# Fitting an antibody to a charged strand on a cyclic nucleotide-binding domain

A surface that mixes charged and nonpolar side chains poses a chemical problem: a binder must cover the nonpolar groups without stripping water from neighbouring charges and leaving them unpaired. The target here, a cyclic nucleotide-binding domain-containing protein from Pseudomonadota, presents such a surface. Lysine, methionine, glutamate and leucine lie side by side on its first strand, and a nearby helix carries charges of both signs.

Target sequence: MKKMELNSGNTIFKKGDPSDGLYIVGKGSVGIYFPTNHTMEKPDIVLKANEIVGEMGVIDIAPRMATAKALEDSVIIFVSTKEFEKKLEDSDMIIRGVMAILSERLRDIQKRR

Starting antibody Fv: VH: QVQLVESGGGVVRPGRSLRLSCAASGFTFSDYDMNWVRQAPGKGLEWVAYISNSGSDKYYRDSVKGRFTISRDDSKNTLYLQMNSLRTEDTAVYYCAREDHYIEGGVRYPQGMGVWGLGTTVTVSS VL: DIVMTQSPLSLSVTPGEPASISCRSSQSEENRYQPKLIDWYLQKPGHSPQLLIYLEENLASGVPDRFSGSGSGTEYTLKISRVEAEDVGVYYCMQEVGDQRTFGQGTKLEIK

Predicted complex (target, then binder):
């Protein structure tokens, strides 16, 4: 794991980047910008403390679906794909299956935006 | 060489005040988050306070909130701990500790307290 | 309040043998889903503490690779693959969650 201290406006990842891990917001906030948001003036989603960023590409082994930026000075925790997979292997098979279903449902909802 | 030197410890009665200093050398002090950590005689380590590199974030253990104030003067490369209303349970060796980090792509990546001073002793007794 | 409980509190090891020290973190409703940021420190007799491992598994600069860290759930482990005489001292885990940092009570490692 890595602890990251970001300034307002720092980019965490861009759409199409390899999904090398997920991020948990410790302090501050993160904006999510879908590809349909051409102006990038307002985030489509605001994620705050204790919320997760970029988990879907890690769960599904897929590139980033959106761009993520810090909206204010923020502390975020990076968990690598390898570390996430290790923790997931220690979990029950039912939990792994539920995670995959939830990821697909969220992706379908995001496509309607 | 990277170095931290604490000073300002001493023997005082309960209810009195002390100010601890930590002089930093061998690195750009203003780039680093800093901590105070204490150790009572024969006891384990206890985190006391944190200050960010900019000085904008200050955090305290609950038992010292309202009594202790962490501060920094980057022009003097010095970290401070103002200790008011001292109690016997504040008796300890007080360490100054620098949180290490690296920078990649404009982002700071903290790496724990990698540099420590030798400590200064505070004794609070009647 | 976060509590870090170390086990064992004291450990006596024959040189060349492995050692294992664990920490258990208490949880609260407020931080149940936050990752626990775990560091490990060694305080050798008569010295200031020194960082061994940061963020659960990363070796600090200059720390030999016979040290390793891991975690599962609320339990975190420091392992020494082959204990040497220079490893004597008190080992502390430390948890960072939000704006608070909490040390465990320490594990004293001695040579048999």
């Amino acid at each position: 794991m890595k602890k990251m201290e970001l300034n307002s406006g720092n980019t965490i990842f861009k759409k199409g980047d390899p999904s090398d891990g997920l991020y948990i917001v410790g302090k501050g906030s993160v904006g999510i910008y879908f590809p349909t948001n051409h102006t990038m003036e307002k985030p489509d989603i605001v994620l705050k403390a204790n919320e997760i960023v970029g988990e879907m590409g890690v769960i599904d082994i897929a590139p980033r679906m959106a761009t993520a930026k810090a909206l204010e000075d923020s502390v975020i925790i990076f968990v690598s794909t390898k570390e996430f997979e290790k923790k997931l292997e220690d979990s029950d098979m039912i939990i792994r299956g539920v995670m995959a279903i939830l990821s697909e449902r969220l992706r379908d909802i995001q496509k309607r935006r | 060489q990277v170095q931290l030197v604490e000073s300002g410890g001493g023997v005082v009665r309960p209810g009195r005040s002390l100010r601890l200093s930590c002089a930093a050398s061998g690195f750009t002090f203003s780039d680093y988050d800093m901590n105070w950590v204490r150790q009572a005689p024969g006891k384990g380590l206890e985190w006391v306070a944190y200050i960010s590199n900019s000085g904008s974030d200050k955090y305290y253990r609950d038992s010292v909130k309202g009594r202790f104030t962490i501060s920094r003067d980057d022009s003097k490369n010095t970290l401070y701990l103002q200790m008011n209303s001292l109690r016997t349970e504040d008796t300890a060796v007080y360490y100054c500790a620098r949180e290490d980090h690296y920078i990649e792509g404009g982002v700071r990546y903290p790496q724990g307290m990698g540099v420590w001073g030798l400590g200064t002793t505070v004794t609070v007794s009647s | 309040d976060i509590v870090m409980t170390q086990s064992p509190l004291s450990l006596s090891v024959t040189p060349g043998e492995p050692a294992s020290i664990s920490c258990r973190s208490s949880q609260s409703e407020e931080n149940r889903y936050q990752p626990k940021l775990i560091d490990w420190y060694l305080q050798k007799p008569g010295h200031s503490p020194q960082l061994l491992i940061y963020l659960e598994e990363n070796l600090a600069s200059g720390v030999p690779d016979r040290f390793s860290g891991s975690g599962s759930g609320t339990e975190y482990t420091l392992k020494i693959s082959r204990v040497e005489a220079e490893d004597v001292g008190v080992y502390y885990c430390m948890q960072e969650v939000g704006d608070q940092r909490t040390f465990g009570q320490g594990t004293k490692l001695e040579i048999k």

Residues are numbered sequentially along each chain, not by an antibody scheme. Binder residues carry the label VH or VL, and unlabelled residues belong to the target. All structures and binding outcomes here come from computation rather than measurement. Each trial mutates the best design so far, called the template, and is compared with it.

## Trial 1: VL E56S

The mutation VL E56S, in CDR-L2, underperforms in silico. In the template, VL Glu56 forms a salt bridge with Lys87 on the target helix while lying near the like-charged Glu83. Serine removes both attraction and repulsion. The variant has no reliable pose, but the outcome suggests that the salt bridge is worth more than the repulsion costs.

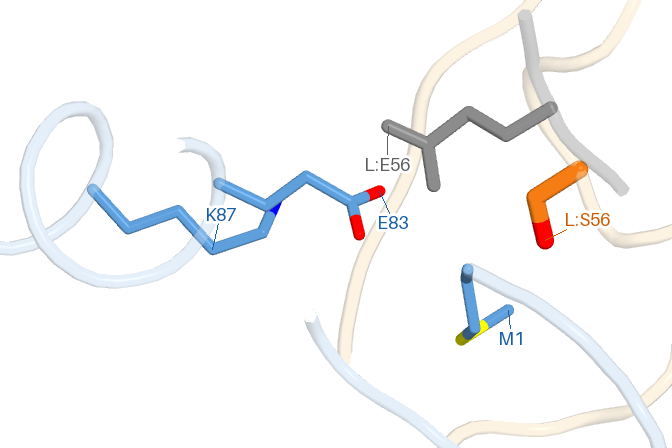
VL E56S beside target Met1, Glu83 and Lys87, with the old side chain in gray, the new one in orange and target residues in blue. Here and below, any dashes link polar atoms that lie close in one sampled model; the discussion ignores those that don't recur across predictions.

## Trial 2: VH Y109N

With VH Y109N, in CDR-H3, the Fv is expected to be a much weaker binder. VH Tyr109 rests against Lys2 and Met4, whose long side chains suit an aromatic face. Asparagine is small and polar and probably cannot cover that surface. The variant cannot be placed on the target with confidence.

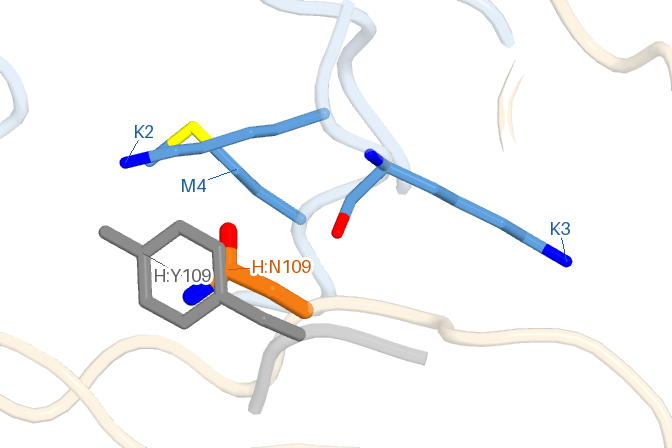
VH Y109N laid onto the template's pose, with target Lys2, Lys3 and Met4.

## Trial 3: VH Y109Q

VH Y109Q underperforms the template by a wide margin in silico. Glutamine reaches one methylene farther than asparagine, yet the binding mode is again uncertain. Extra length apparently does not replace the broad ring that VH Tyr109 offers Lys2 and Met4.

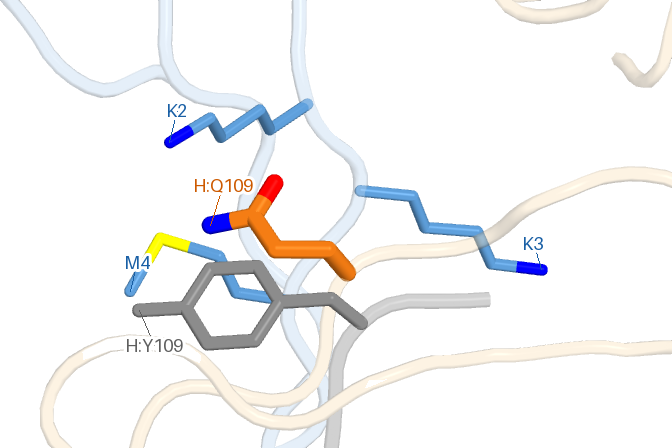
VH Y109Q overlaid on the template's pose near target Lys2, Lys3 and Met4.

## Trial 4: VH Y59V and VL R101H

The variant combining VH Y59V and VL R101H is expected to be a far weaker binder. VH Tyr59, in CDR-H2, hydrogen-bonds to Lys27, which a valine side chain cannot do. VL Arg101, in CDR-L3, lies near the like-charged Lys3, so a mostly neutral histidine might ease repulsion there. No dependable pose emerges, and the loss cannot be assigned to either mutation alone.

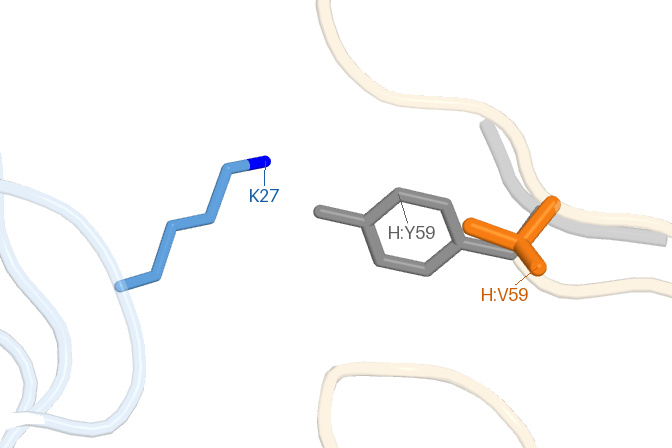
VH Y59V laid onto the template's pose beside target Lys27.

## Trial 5: VH V107L and VL E30N

Together, VH V107L and VL E30N underperform severely in silico. VH Val107, in CDR-H3, sits against the nonpolar Met4 and Leu6, whereas VL Glu30, in CDR-L1, has no consistent target contact. The longer leucine may fit poorly, or the lost charge may disturb the VL loop. With paired mutations and no trustworthy pose, both explanations remain open.

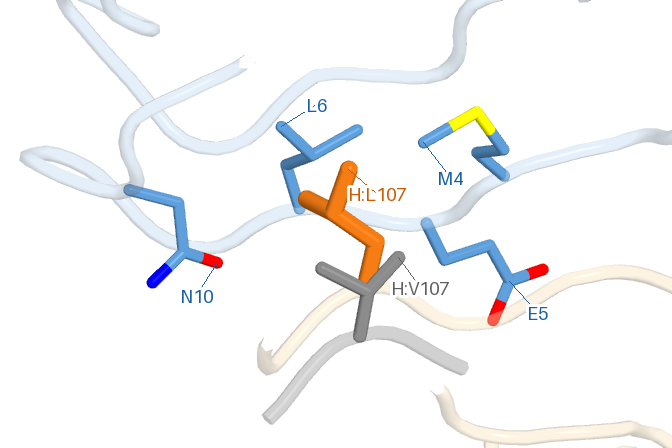
VH V107L in the template's pose, with target Met4, Glu5, Leu6 and Asn10.

## Trial 6: VH R108L

A much weaker binder is expected from VH R108L, in CDR-H3. VH Arg108 engages Glu5 through a hydrogen bond between backbones, close packing and a salt bridge. Leucine could in principle keep the backbone bond but offers the carboxylate no charge. That loss plausibly explains why the variant finds no well-defined pose.

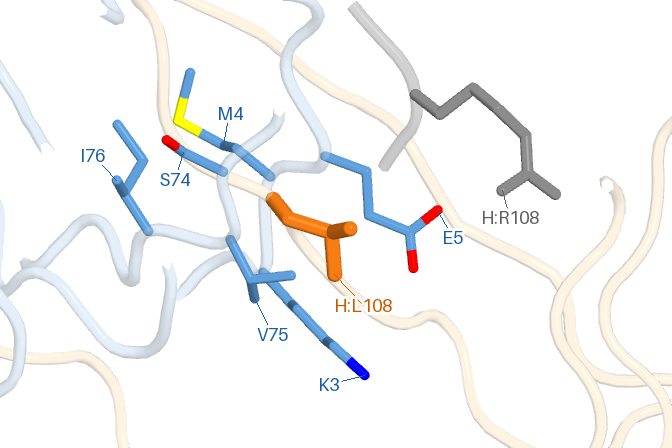
VH R108L laid onto the template's pose among target Lys3 to Glu5 and Ser74 to Ile76.

## Trial 7: VH R108M

In silico, VH R108M underperforms heavily. Unbranched methionine mimics the stem of arginine better than leucine does, but the complex still cannot be modelled reliably. Taken together, the two replacements suggest that Glu5 needs the charged tip of VH Arg108.

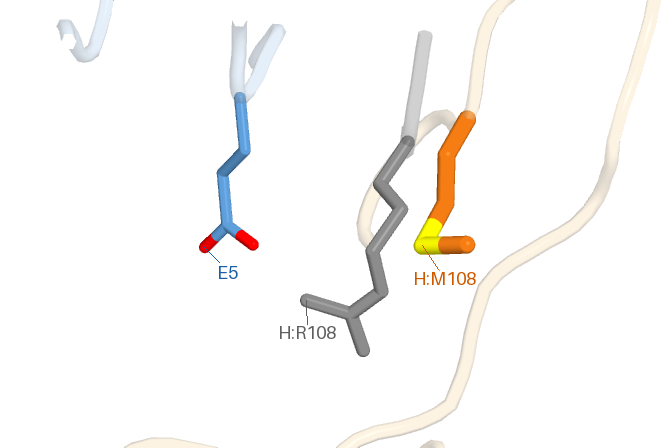
VH R108M overlaid on the template's pose next to target Glu5.

## Trial 8: VH D33Y and VL E96Y

An Fv carrying VH D33Y and VL E96Y is expected to be a far weaker binder. The CDR-H1 mutation removes a negative charge near Glu5, while the CDR-L3 mutation removes the salt-bridge partner of Lys3. Losing that bridge is a likely cause, although either new ring could also crowd the interface. The pose is uncertain, and neither mutation is tested alone.

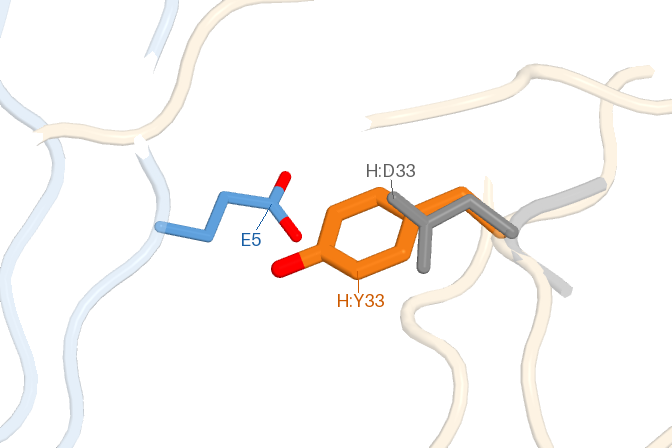
VH D33Y laid onto the template's pose near target Glu5.

## Trial 9: VH Y109W

VH Y109W underperforms greatly in silico. Tryptophan keeps an aromatic face for Lys2 and Met4 but yields no convincing pose, perhaps because its fused rings are too bulky. Since smaller polar residues also fare badly, this position seems to need the particular size and shape of tyrosine.

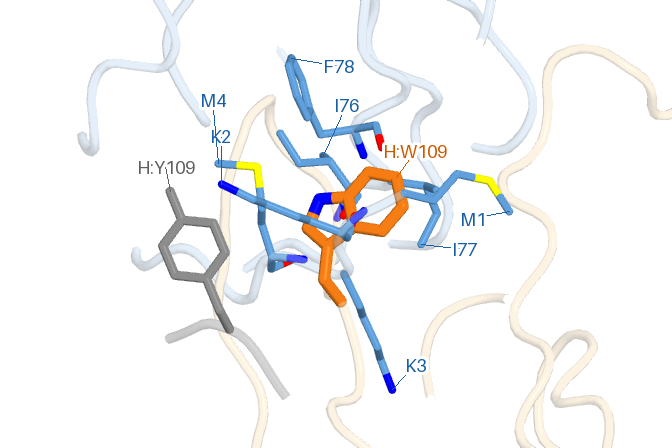
VH Y109W in the template's pose, with target Met1 to Met4 and Ile76 to Phe78.

## Trial 10: VL I38N

The mutation VL I38N, in CDR-L1, outperforms the template in silico and is carried forward. Neither isoleucine nor asparagine makes a lasting contact with the target here. Elsewhere, VL Glu56 no longer lies close to the like-charged Glu83. A small adjustment of the loops may be responsible, but direct contacts do not explain the gain.

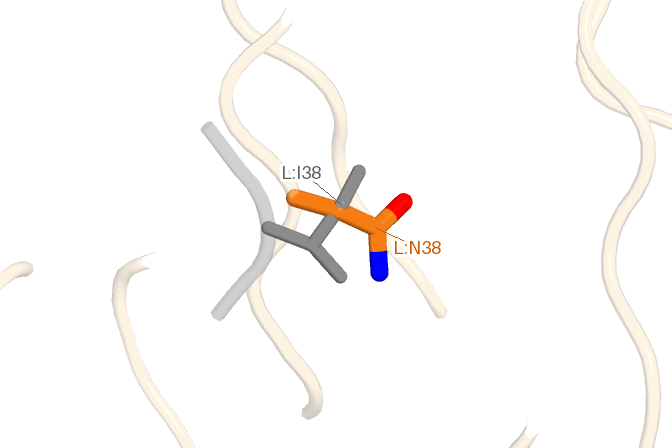
VL I38N, with no target residue near enough to be drawn.

## Trial 11: VL Y33L and VL L37I

Pairing VL Y33L with VL L37I, both in CDR-L1, is expected to give a much weaker binder. VL Tyr33 only grazes Asn50, whereas VL Leu37 fits against Lys3 and Ile77. Isoleucine branches closer to the backbone and may spoil that fit. The variant lacks a reliable pose, however, and loss of the tyrosine could also contribute.

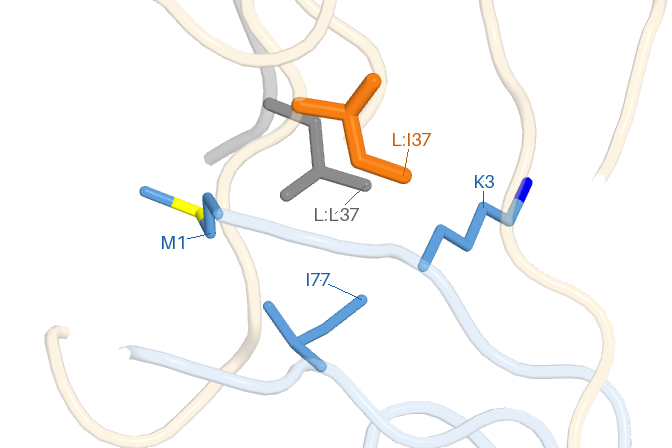
VL L37I laid onto the template's pose, with target Met1, Lys3 and Ile77.

## Trial 12: VH P110M

With VH P110M, in CDR-H3, the Fv is expected to be a stronger binder and becomes the template. Methionine keeps proline's packing against Lys3 and Glu5 and adds a main-chain hydrogen bond to the backbone of Lys3. Proline has no amide hydrogen to donate, so replacing it probably lets the loop pair more fully with the target strand. The gain comes despite VL Gln34 losing contact with Asn50.

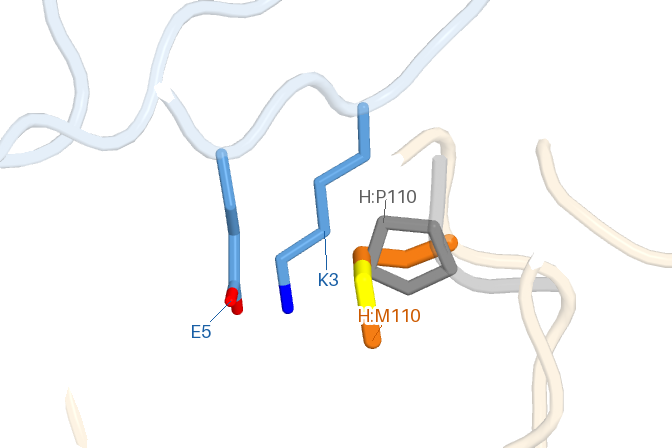
VH P110M beside target Lys3 and Glu5.

## Trial 13: VH M110W

VH M110W performs about as well as the template in silico, so methionine stays. Tryptophan retains the backbone bond and packing with Lys3 but no longer lies against Glu5. The unfavorable approach of VH Asp33 to Glu5 also disappears, and these changes may roughly cancel.

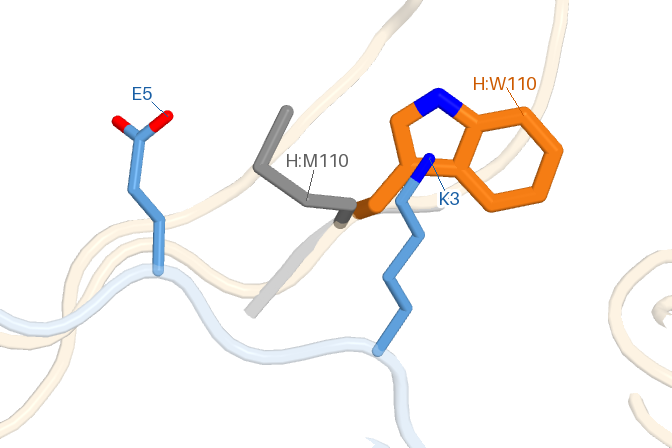
VH M110W with target Lys3 and Glu5.

## Trial 14: VL E57S

Predicted binding is essentially unchanged by VL E57S, in CDR-L2, and the mutation is not kept. VL Glu57 lies near the like-charged Glu83, while serine makes no persistent target contact. Removing the repulsion appears to gain little, possibly because water already screens it.

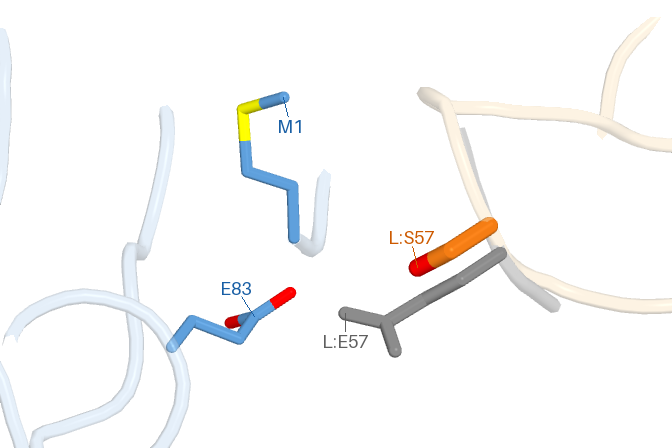
VL E57S near target Met1 and Glu83.

## Trial 15: VL Y33W

The VL Y33W variant is expected to bind about as strongly as the template, which is retained. Like tyrosine, tryptophan merely brushes Asn50. A larger ring at the rim of the interface seems to find nothing more to cover.

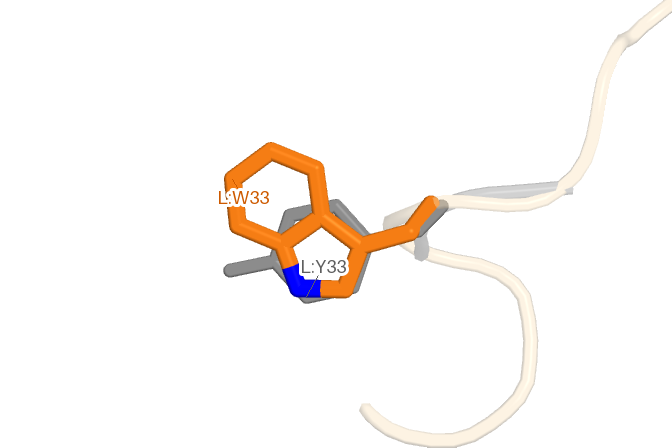
VL Y33W, with no target residue close enough to appear.

## Trial 16: VH D31S and VH M110F

Together, VH D31S and VH M110F outperform the template in silico, and both are kept. VH Phe110 preserves the backbone bond to Lys3 and, unlike tryptophan, the packing against both Lys3 and Glu5. VH position 31, in CDR-H1, has no regular target contact before or after, but nearby VH Asp33 is no longer close to Glu5. The ring may fit the strand better, or the loss of a negative charge may help; the trial does not separate these effects.

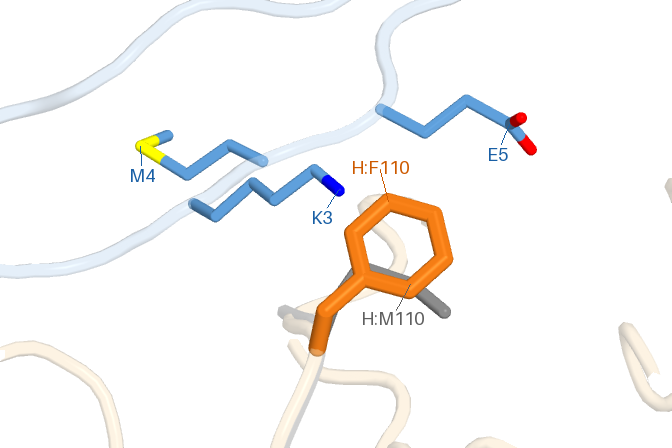
VH M110F alongside target Lys3, Met4 and Glu5.

## The resulting design

The best design overall carries VH D31S, VH P110F and VL I38N. It is expected to be a far stronger binder than the starting Fv, and its interface is modelled with confidence.

Final sequence: VH: QVQLVESGGGVVRPGRSLRLSCAASGFTFSSYDMNWVRQAPGKGLEWVAYISNSGSDKYYRDSVKGRFTISRDDSKNTLYLQMNSLRTEDTAVYYCAREDHYIEGGVRYFQGMGVWGLGTTVTVSS VL: DIVMTQSPLSLSVTPGEPASISCRSSQSEENRYQPKLNDWYLQKPGHSPQLLIYLEENLASGVPDRFSGSGSGTEYTLKISRVEAEDVGVYYCMQEVGDQRTFGQGTKLEIK

In this model, VL Glu56 also touches Met1, and VL Glu57 rests against Glu83. VL Asn58 hydrogen-bonds to the backbone of Met1, and the backbone of framework residue VL Gly71 hydrogen-bonds to Lys87. The starting contacts of VH Tyr59 with Lys27 and VL Leu37 with Lys3 no longer appear.

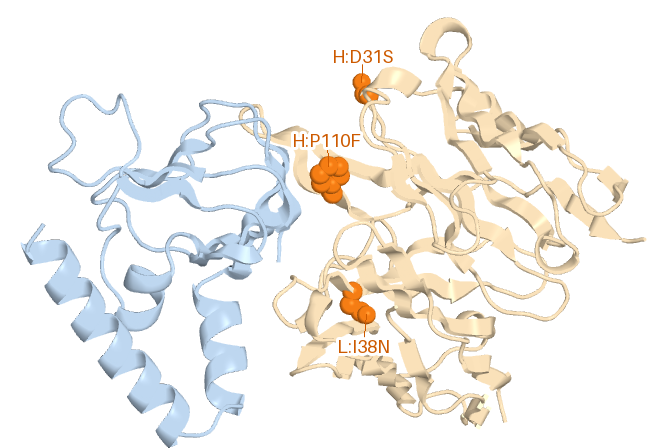
The final complex, with the target in pale blue, the binder in pale orange and side chains that differ from the start as orange spheres.

## What this target wants from a binder

The predictions favor a CDR-H3 that pairs with the backbone of the target's first strand and matches its side chains. The clearest preferences are arginine at VH 108 for Glu5 and tyrosine at VH 109 for Lys2 and Met4. At VH 110 they favor a nonpolar residue with a free backbone amide: methionine and tryptophan perform alike, and phenylalanine, accompanied by VH Ser31, does best. Away from the contact surface, asparagine is preferred to isoleucine at VL 38.

Around this core, the favored model sets VH Val107 against Met4 and Leu6, VL Pro35 against Ile24 and Ile77, VL Leu37 against Ile77, and VL Leu55 against Met1 to Lys3. Acidic side chains meet the target's lysines: VH Asp57 pairs with Lys27, VL Glu96 with Lys3 and VL Glu56 with Lys87. Of these surrounding positions, only VL 56 is tested alone.

The predictions argue against proline at VH 110, amide side chains or tryptophan at VH 109, and uncharged replacements at VH 108 or VL 56. Even conservative changes at VH 107 and VL 37 deserve caution, although that evidence comes from paired mutations. Relieving a like-charge contact does not appear to be worth the loss of a salt bridge.